User: What is the target?

Advisor: It is a jacalin-type lectin domain protein from Musa, the banana genus, a member of a family known for binding sugars.

User: Here are the target and the starting design, an 80-residue minibinder.

Target: MAGVLEQGPWGGNGGKTWDMGQADHISNVKIHYNDAVFAFDFTFTVDGKKKTIHVGGDAPQYKEITLEEDEYFTFISGYFKTMWTTDVFITQLTLETNKGNTVSSDTNKIGSYFSLNLEDEGKILGFFGREGSTIDAIEAIGVYCTIPK

Starting binder: MASIEDFPPEILEKALALARRLADSVRVFPSPRGRLTYFLRRGEESAGPNILERDDSGRYVLTIFPKEDGKHPAVSIPLN

Predicted structure:
């Protein structure tokens, strides 16, 4: 069995932590945004039970991806910077699957860049991060993953 | 997460009136910890989030955050 690693989190150190945990399958992700990433809805299965969790606040726009049974995320990238004279927040996020499908916040790519590409053999099992206390937006995101060899 | 209905109507009217002086478009959303987030837009330019909340003394306060990082501090405006 391949090991599970934590990669990240990328972003700010403020606010408070959130943690989806590891899933058997991630079936849906919504990214809520305005001028930065404000929230996620994650829908996933663990131990035969389907769950949906919400992290962060809310925002006027969102992008959504629904994954097929044999589909999983293999790539994450994004940007982060100090926003609104408060704390560091995720300004833009992109996820990609093993089938080449993507979901991105439709926001400007501003700030410091990060990426993780697991190629053909790795997969993202879950997400964790930080959400702001002053402004209810996403301060940081990281992944639980398996990695190739 | 707060509901818009958790705020008195006269407070919501005052908050909206202030927001409309700053923007052509105002969208309001519930937020954690009993807050509402106001997203403002003027033309194609999006302003950052603004927060309506009830403080420890029971007053309703709208906080306006600067659009540009580092330009000036946030401004808190009591509504009652």
């Amino acid at each position: 069995m391949a090991g599970v690693l934590e990669q990240g989190p990328w972003g700010g150190n403020g606010g408070k932590t959130w943690d989806m945990g590891q899933a058997d399958h991630i079936s849906n992700v919504k990214i809520h945004y305005n001028d930065a990433v404000f929230a996620f809805d994650f829908t996933f299965t663990v131990d035969g039970k389907k769950k949906t969790i919400h992290v962060g606040g809310d925002a006027p726009q969102y992008k959504e991806i629904t994954l097929e049974e044999d589909e999983y995320f293999t790539f994450i990238s994004g940007y982060f910077k100090t926003m609104w004279t408060t704390d560091v927040f995720i300004t833009q996020l992109t996820l990609e699957t093993n089938k080449g499908n993507t979901v991105s916040s439709d926001t400007n790519k501003i700030g410091s860049y990060f990426s993780l590409n697991l190629e053909d053999e790795g997969k993202i099992l879950g997400f964790f991060g930080r959400e702001g206390s002053t402004i209810d937006a996403i301060e940081a995101i990281g992944v639980y993953c398996t990695i190739p060899k | 997460m707060a509901s818009i209905e958790d705020f008195p109507p006269e407070i919501l009217e005052k908050a909206l009136a202030l927001a409309r002086r700053l923007a052509d478009s105002v969208r309001v959303f519930p937020s954690p910890r009993g807050r509402l987030t106001y997203f403002l837009r003027r033309g194609e330019e999006s302003a950052g989030p603004n927060i309506l909340e009830r403080d420890d003394s029971g007053r309703y306060v709208l906080t306006i955050f600067p659009k540009e990082d580092g330009k000036h501090p946030a401004v808190s405006i009591p509504l009652n």

Where is the site?

Advisor: It lies mostly on four target loops, N34 to D35, G56 to P60, M83 to T85 and S133 to D136, with F38, H54 and T82 on neighbouring strands. All the structures and effects described here come from computation, not experiment.

User: Is the binder's I51M, D69T mutant predicted to retain less affinity than the starting design?

Advisor: Yes, it is predicted to retain less. The binder's loop residue D69 rests against target T82 and hydrogen-bonds to the T85 backbone, whereas threonine makes no lasting contact. M51, on the third strand, stays peripheral. Binder E68 picks up target M83, but losing the loop's hold plausibly matters more.

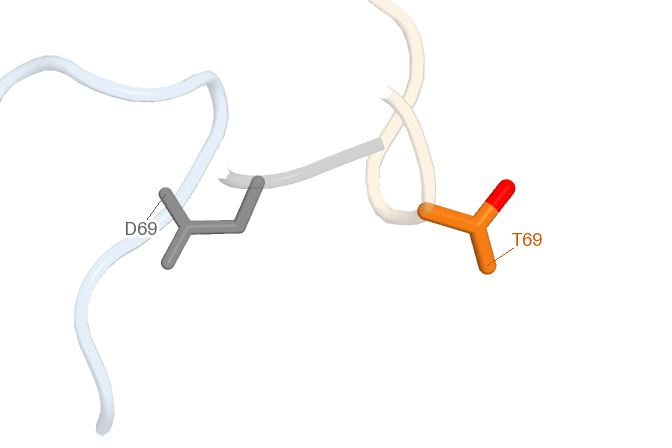
D69T, with the old binder laid onto the new pose and no target residue near enough to draw; close-ups show old side chains in gray, new ones in orange and target residues in blue. The close-ups each come from a single predicted structure, whose polar contacts are dashed; some don't hold up in repeat predictions, and the text doesn't count them.

User: Is R35E with G70A predicted to improve on the best design so far?

Advisor: No, it is a large predicted step backward, with no reliable pose. R35, on the binder's second strand, forms a salt bridge with target D136 and hydrogen-bonds to the backbone of S133 and T134. Glutamate would put negative charge beside that aspartate. Binder G70's backbone hydrogen bond to target T85 may also suffer.

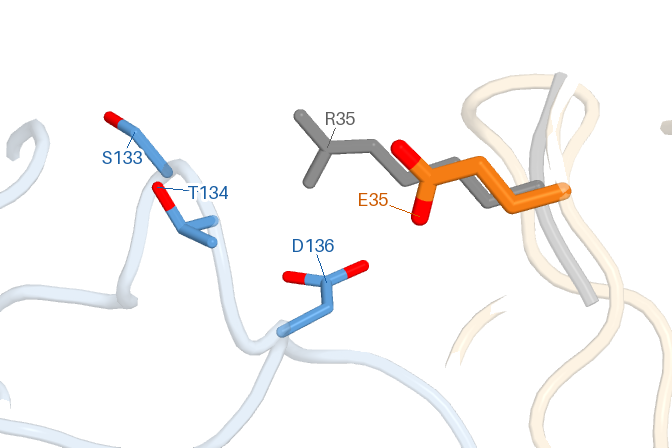
R35E with target S133, T134 and D136.

User: How does predicted binding shift with S31M, P32M, A47Y and K67E?

Advisor: It shifts sharply downward, and the model cannot place the binder with confidence. On the binder's first strand, S31 and P32 lie against target D136, and P32 also meets G56 and G57. Two long methionines may crowd that spot, though the edits at the marginal binder contacts A47 and K67 could contribute.

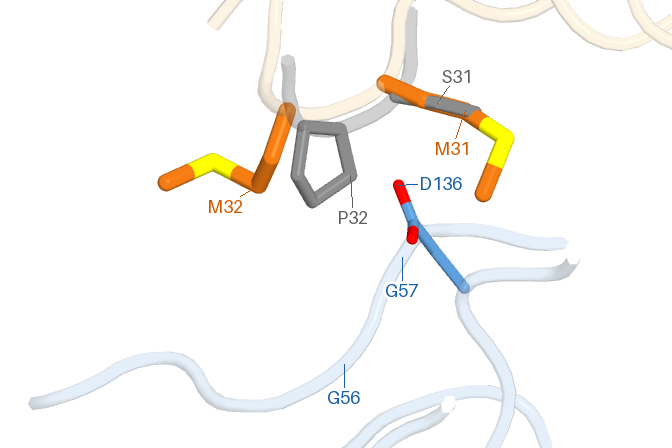
P32M and S31M with target G56, G57 and D136.

User: What do F29K, S46N, L62A and P66F do to predicted affinity?

Advisor: They reduce it greatly, leaving no dependable pose. Binder F29 covers target D58, A59 and P60, binder S46 hydrogen-bonds to target N34, and binder P66 leans on target W84. L62 has no steady contact but might support the binder's fold. With three contact sites altered together, no single edit can be blamed.

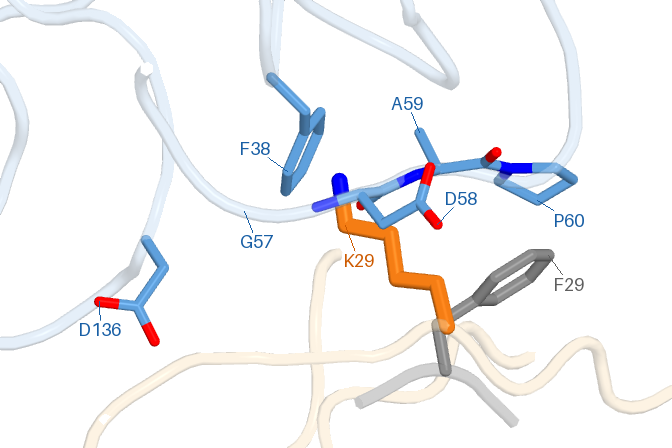
F29K, laid onto the earlier pose, with target F38, G57, D58, A59, P60 and D136.

User: How does the F29L, F39Y mutant stack up against the best design so far?

Advisor: Far behind in predicted binding, with its placement uncertain. F39, on the binder's second strand, nestles among target N34, F38 and D58 to P60, next to binder F29. Both edits look conservative, but tyrosine's hydroxyl may lack room or a partner in that enclosed spot.

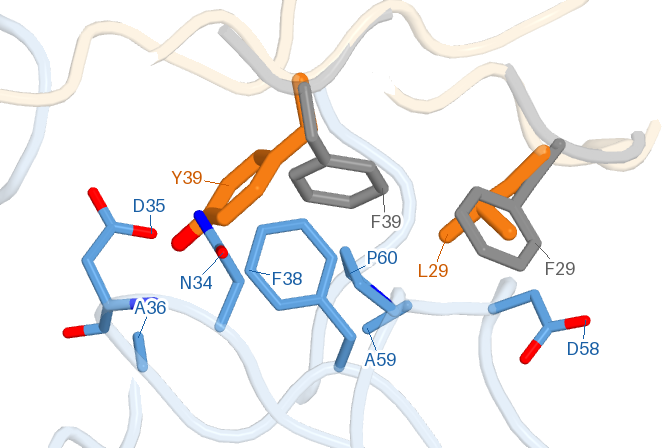
F39Y and F29L, laid onto the earlier pose, with target N34, D35, A36, F38, D58, A59 and P60.

User: Is the S31Y, P49F mutant expected to retain less affinity?

Advisor: Yes, less is expected. On the binder's third strand, F49 meets the same hydrophobic target residues as proline: F38, W84 and I135. Binder Y31 reaches target G57 and hydrogen-bonds to the D136 backbone. Despite further gains around target K81 to W84, binder R33 and R35 each lose a backbone hydrogen bond, so the added bulk may displace them.

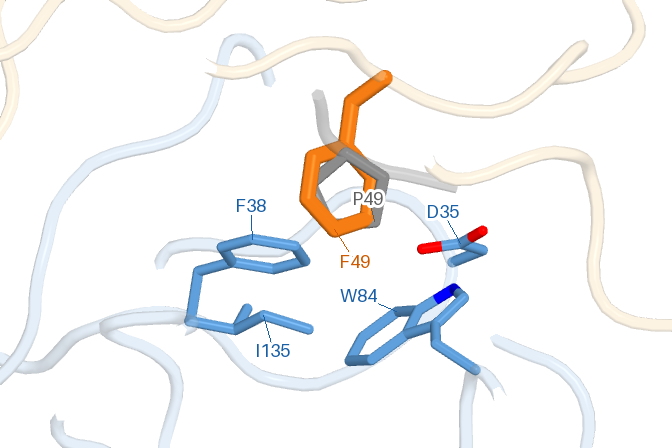
P49F with target D35, F38, W84 and I135.

User: Would R35N, S46T, P66A and D69E be a predicted improvement?

Advisor: No, they are a major predicted setback, and no convincing pose emerges. Asparagine lacks the charge and reach that binder R35 uses at target D136, a likely cause. The other edits also alter residues touching target N34, W84, T82 and T85, so the effects cannot be separated.

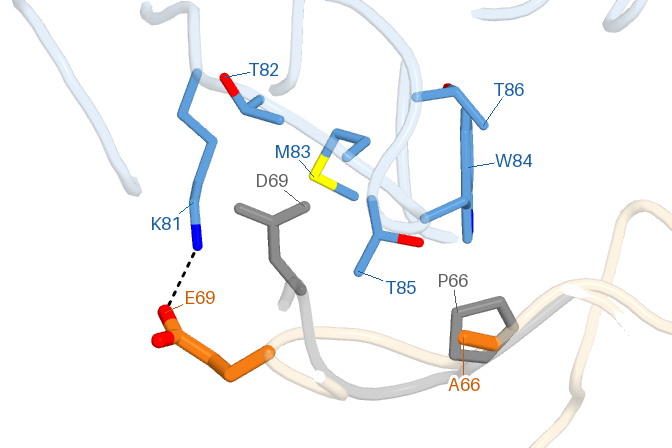
D69E and P66A with target K81, T82, M83, W84, T85 and T86.

User: Which way does modelled binding move with I51H and F65V?

Advisor: Steeply downward, with no trustworthy pose. F65, on the binder's fourth strand, bridges two target loops by touching T86, T134 and I135. Valine is probably too short to span them. Histidine also brings polarity to binder position 51, where isoleucine only grazes target T134.

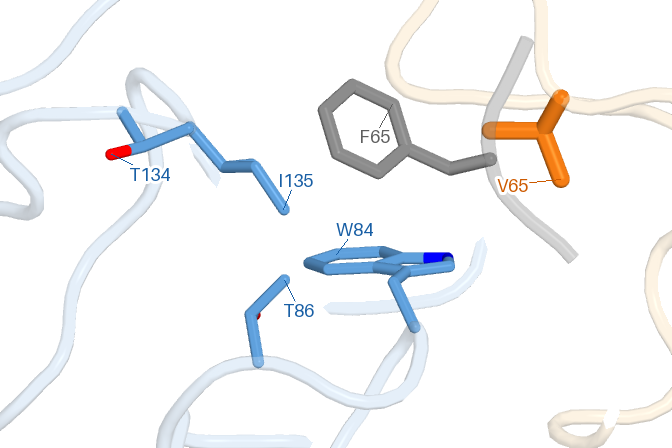
F65V with target W84, T86, T134 and I135.

User: What is the predicted effect of R27K and A47S on affinity?

Advisor: They reduce it. Lysine, on the binder's first strand, still meets target P60, and serine stays marginal near target N34. Yet binder S46 loses its hydrogen bond to N34, and binder D69 and G70 lose theirs to target T85. The local contacts do not explain these wider losses.

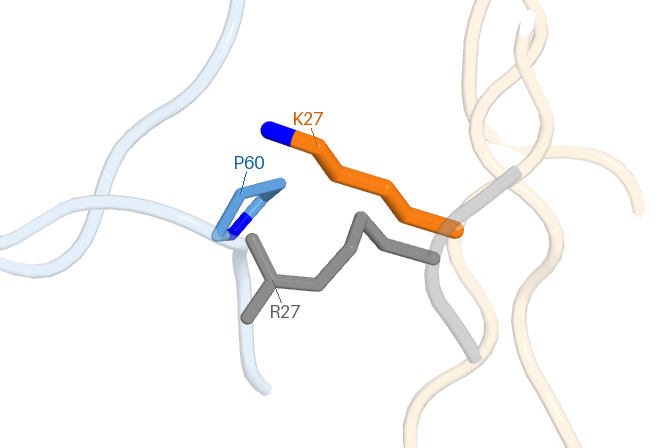
R27K with target P60.

User: Where does the S31G, I51L mutant stand against the best design so far?

Advisor: Behind it, by prediction. Glycine gives up most of serine's contact with target D136, while leucine only brushes target T134 and I135. Binder P32 leaves target G57, and binder D69 lets go of target T82 and T85, although E68 gains M83. Glycine's flexibility may loosen the first strand.

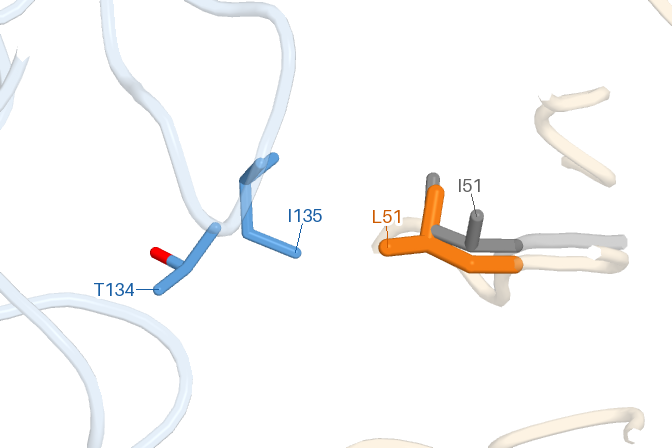
I51L with target T134 and I135.

User: Is the R33V, F39M mutant predicted to hold less affinity?

Advisor: Yes, far less is predicted, and the pose is unresolved. The binder's loop residue R33 forms another salt bridge with target D136 and hydrogen-bonds to the backbone of G132 and S133. Valine's side chain can do neither. Methionine also replaces binder F39's flat ring with a flexible chain, so either edit could be responsible.

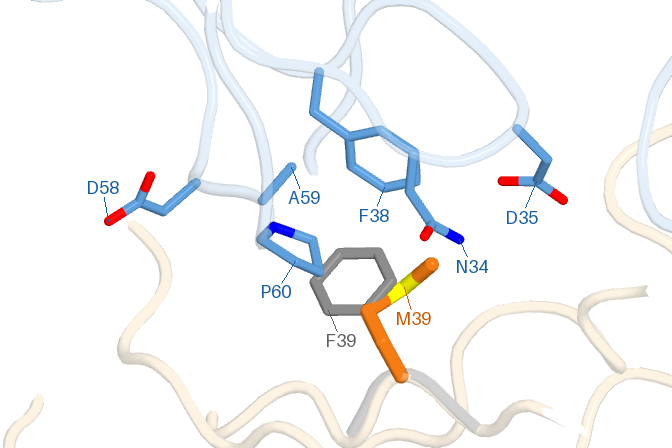
F39M, laid onto the earlier pose, with target N34, D35, F38, D58, A59 and P60.

User: Does the model see F29T with G70A as an improvement?

Advisor: No, it predicts a step backward. Threonine keeps only A59 of the target's D58 to P60 stretch, and alanine loses the hydrogen bond to target T85. Contacts with target N34, F38 and G56 also slip, though binder P66 gains T85. A pose survives G70A here, suggesting that R35E drove the earlier collapse.

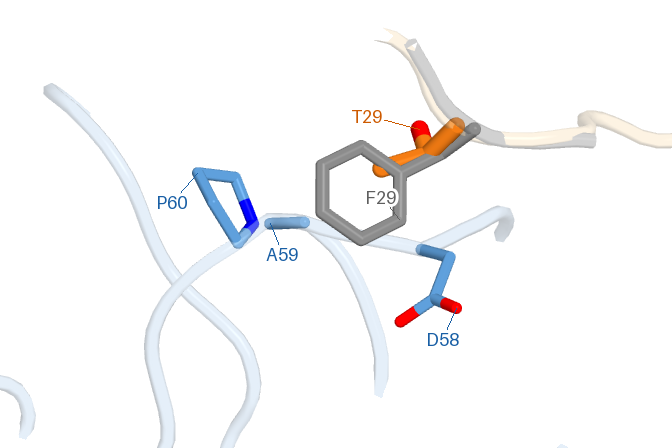
F29T with target D58, A59 and P60.

User: How does predicted binding shift with P49L and A74P?

Advisor: It shifts upward, making this mutant the best design so far. Leucine keeps proline's target partners F38, W84 and I135, and may fit them more snugly without phenylalanine's rigid bulk. Binder P74 newly skims target W84 to T86, binder F65 gains W84, and binder S46 moves its hydrogen bond from target N34 to D35. Both edits carry forward, with neither credited alone.

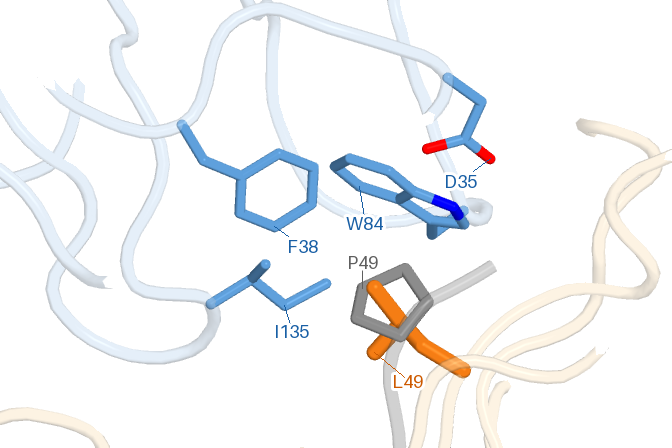
P49L with target D35, F38, W84 and I135.

User: What do R27E and F29E do to the expected affinity?

Advisor: They lower it in the prediction. Binder E27 still touches target P60, but E29 trades phenylalanine's packing for a negative charge close to target D58. That repulsion probably outweighs a new hydrogen bond from binder R41 to target N34.

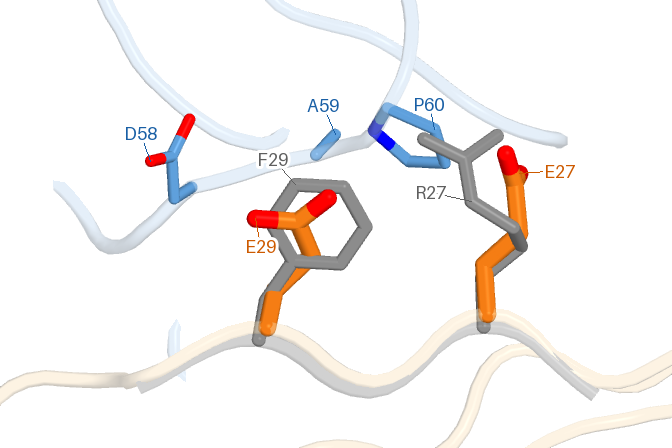
F29E and R27E with target D58, A59 and P60.

User: How does the R27D, F29V, E68D, D69P mutant compare with the best design so far?

Advisor: It comes out ahead in predicted binding, and all four edits are kept. Valine preserves contact with target D58 to P60, so binder position 29 apparently needs no ring. D27 still meets target P60, which suggests that acidity there was not the previous mutant's main problem. Binder D68 remains marginal. P69 gives up the hydrogen bond to target T85 but lies against T82 and M83, perhaps stiffening the binder's loop.

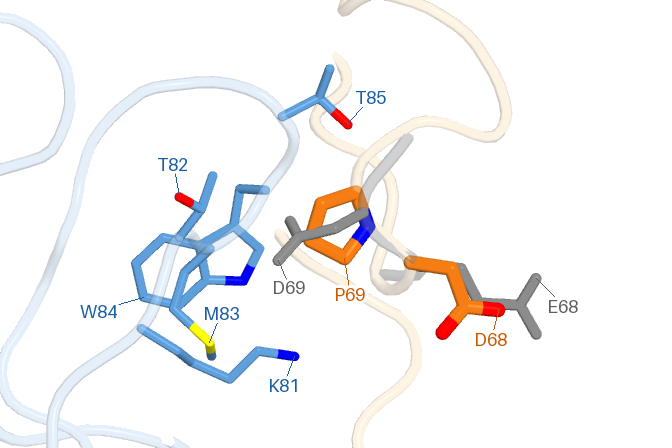
D69P and E68D with target K81, T82, M83, W84 and T85.

User: Is the I64H, K67P mutant predicted to retain less affinity?

Advisor: No, it is predicted to hold more, and both edits stay. Where lysine only grazes target W84, binder P67 makes a backbone-to-backbone hydrogen bond with it, possibly by presetting the loop's shape. Binder P69 gains W84 too, and F65 gains target T85. Binder P32 takes over from S31 at target D136, and binder R33 drops a salt bridge to target E131. H64, like isoleucine, makes no stable target contact, so its role is unclear.

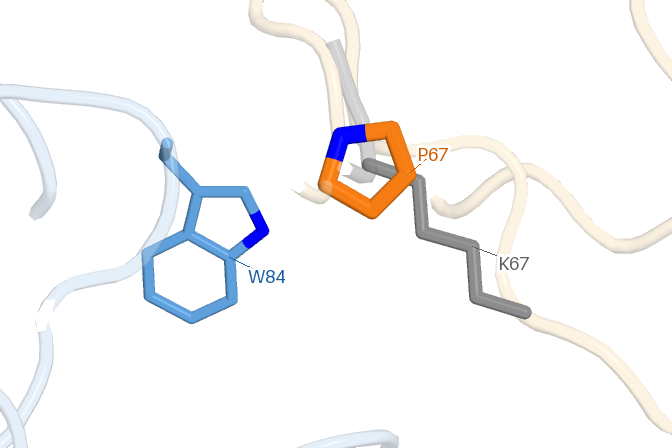
K67P with target W84.

User: Which design is best overall?

Advisor: The one carrying R27D, F29V, P49L, I64H, K67P, E68D, D69P and A74P. Its modelled interface is confident, and it is predicted to bind far better than the start.

Final binder: MASIEDFPPEILEKALALARRLADSVDVVPSPRGRLTYFLRRGEESAGLNILERDDSGRYVLTHFPPDPGKHPPVSIPLN

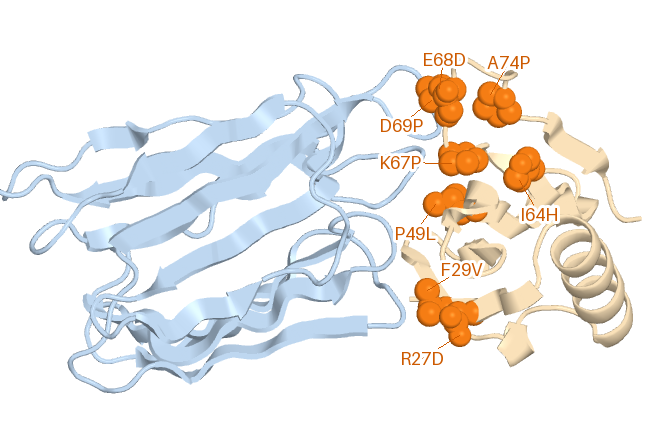
The final complex, with the target pale blue, the binder pale orange and side chains that differ from the start as orange spheres.

User: What does this target want from a binder?

Advisor: The predictions favor arginines at binder positions 33 and 35, pairing with target D136 and the backbone around S133. They favor phenylalanine at binder 39, between target F38 and P60, and at binder 65, between target W84 and I135. Every mutant altering one of these four loses its pose, though always alongside other edits.

Around that core, they favor leucine at binder 49 for the target's hydrophobic patch, compact valine at 29 beside target P60, serine at 46 for target D35, and prolines at 67 and 69 along target T82 to T85. They disfavor negative charge facing target D58 or D136, bulky replacements at binder 31 and 32, and loosening the binder's loop from the target's W84 region. Because edits come in groups, these preferences remain inferences.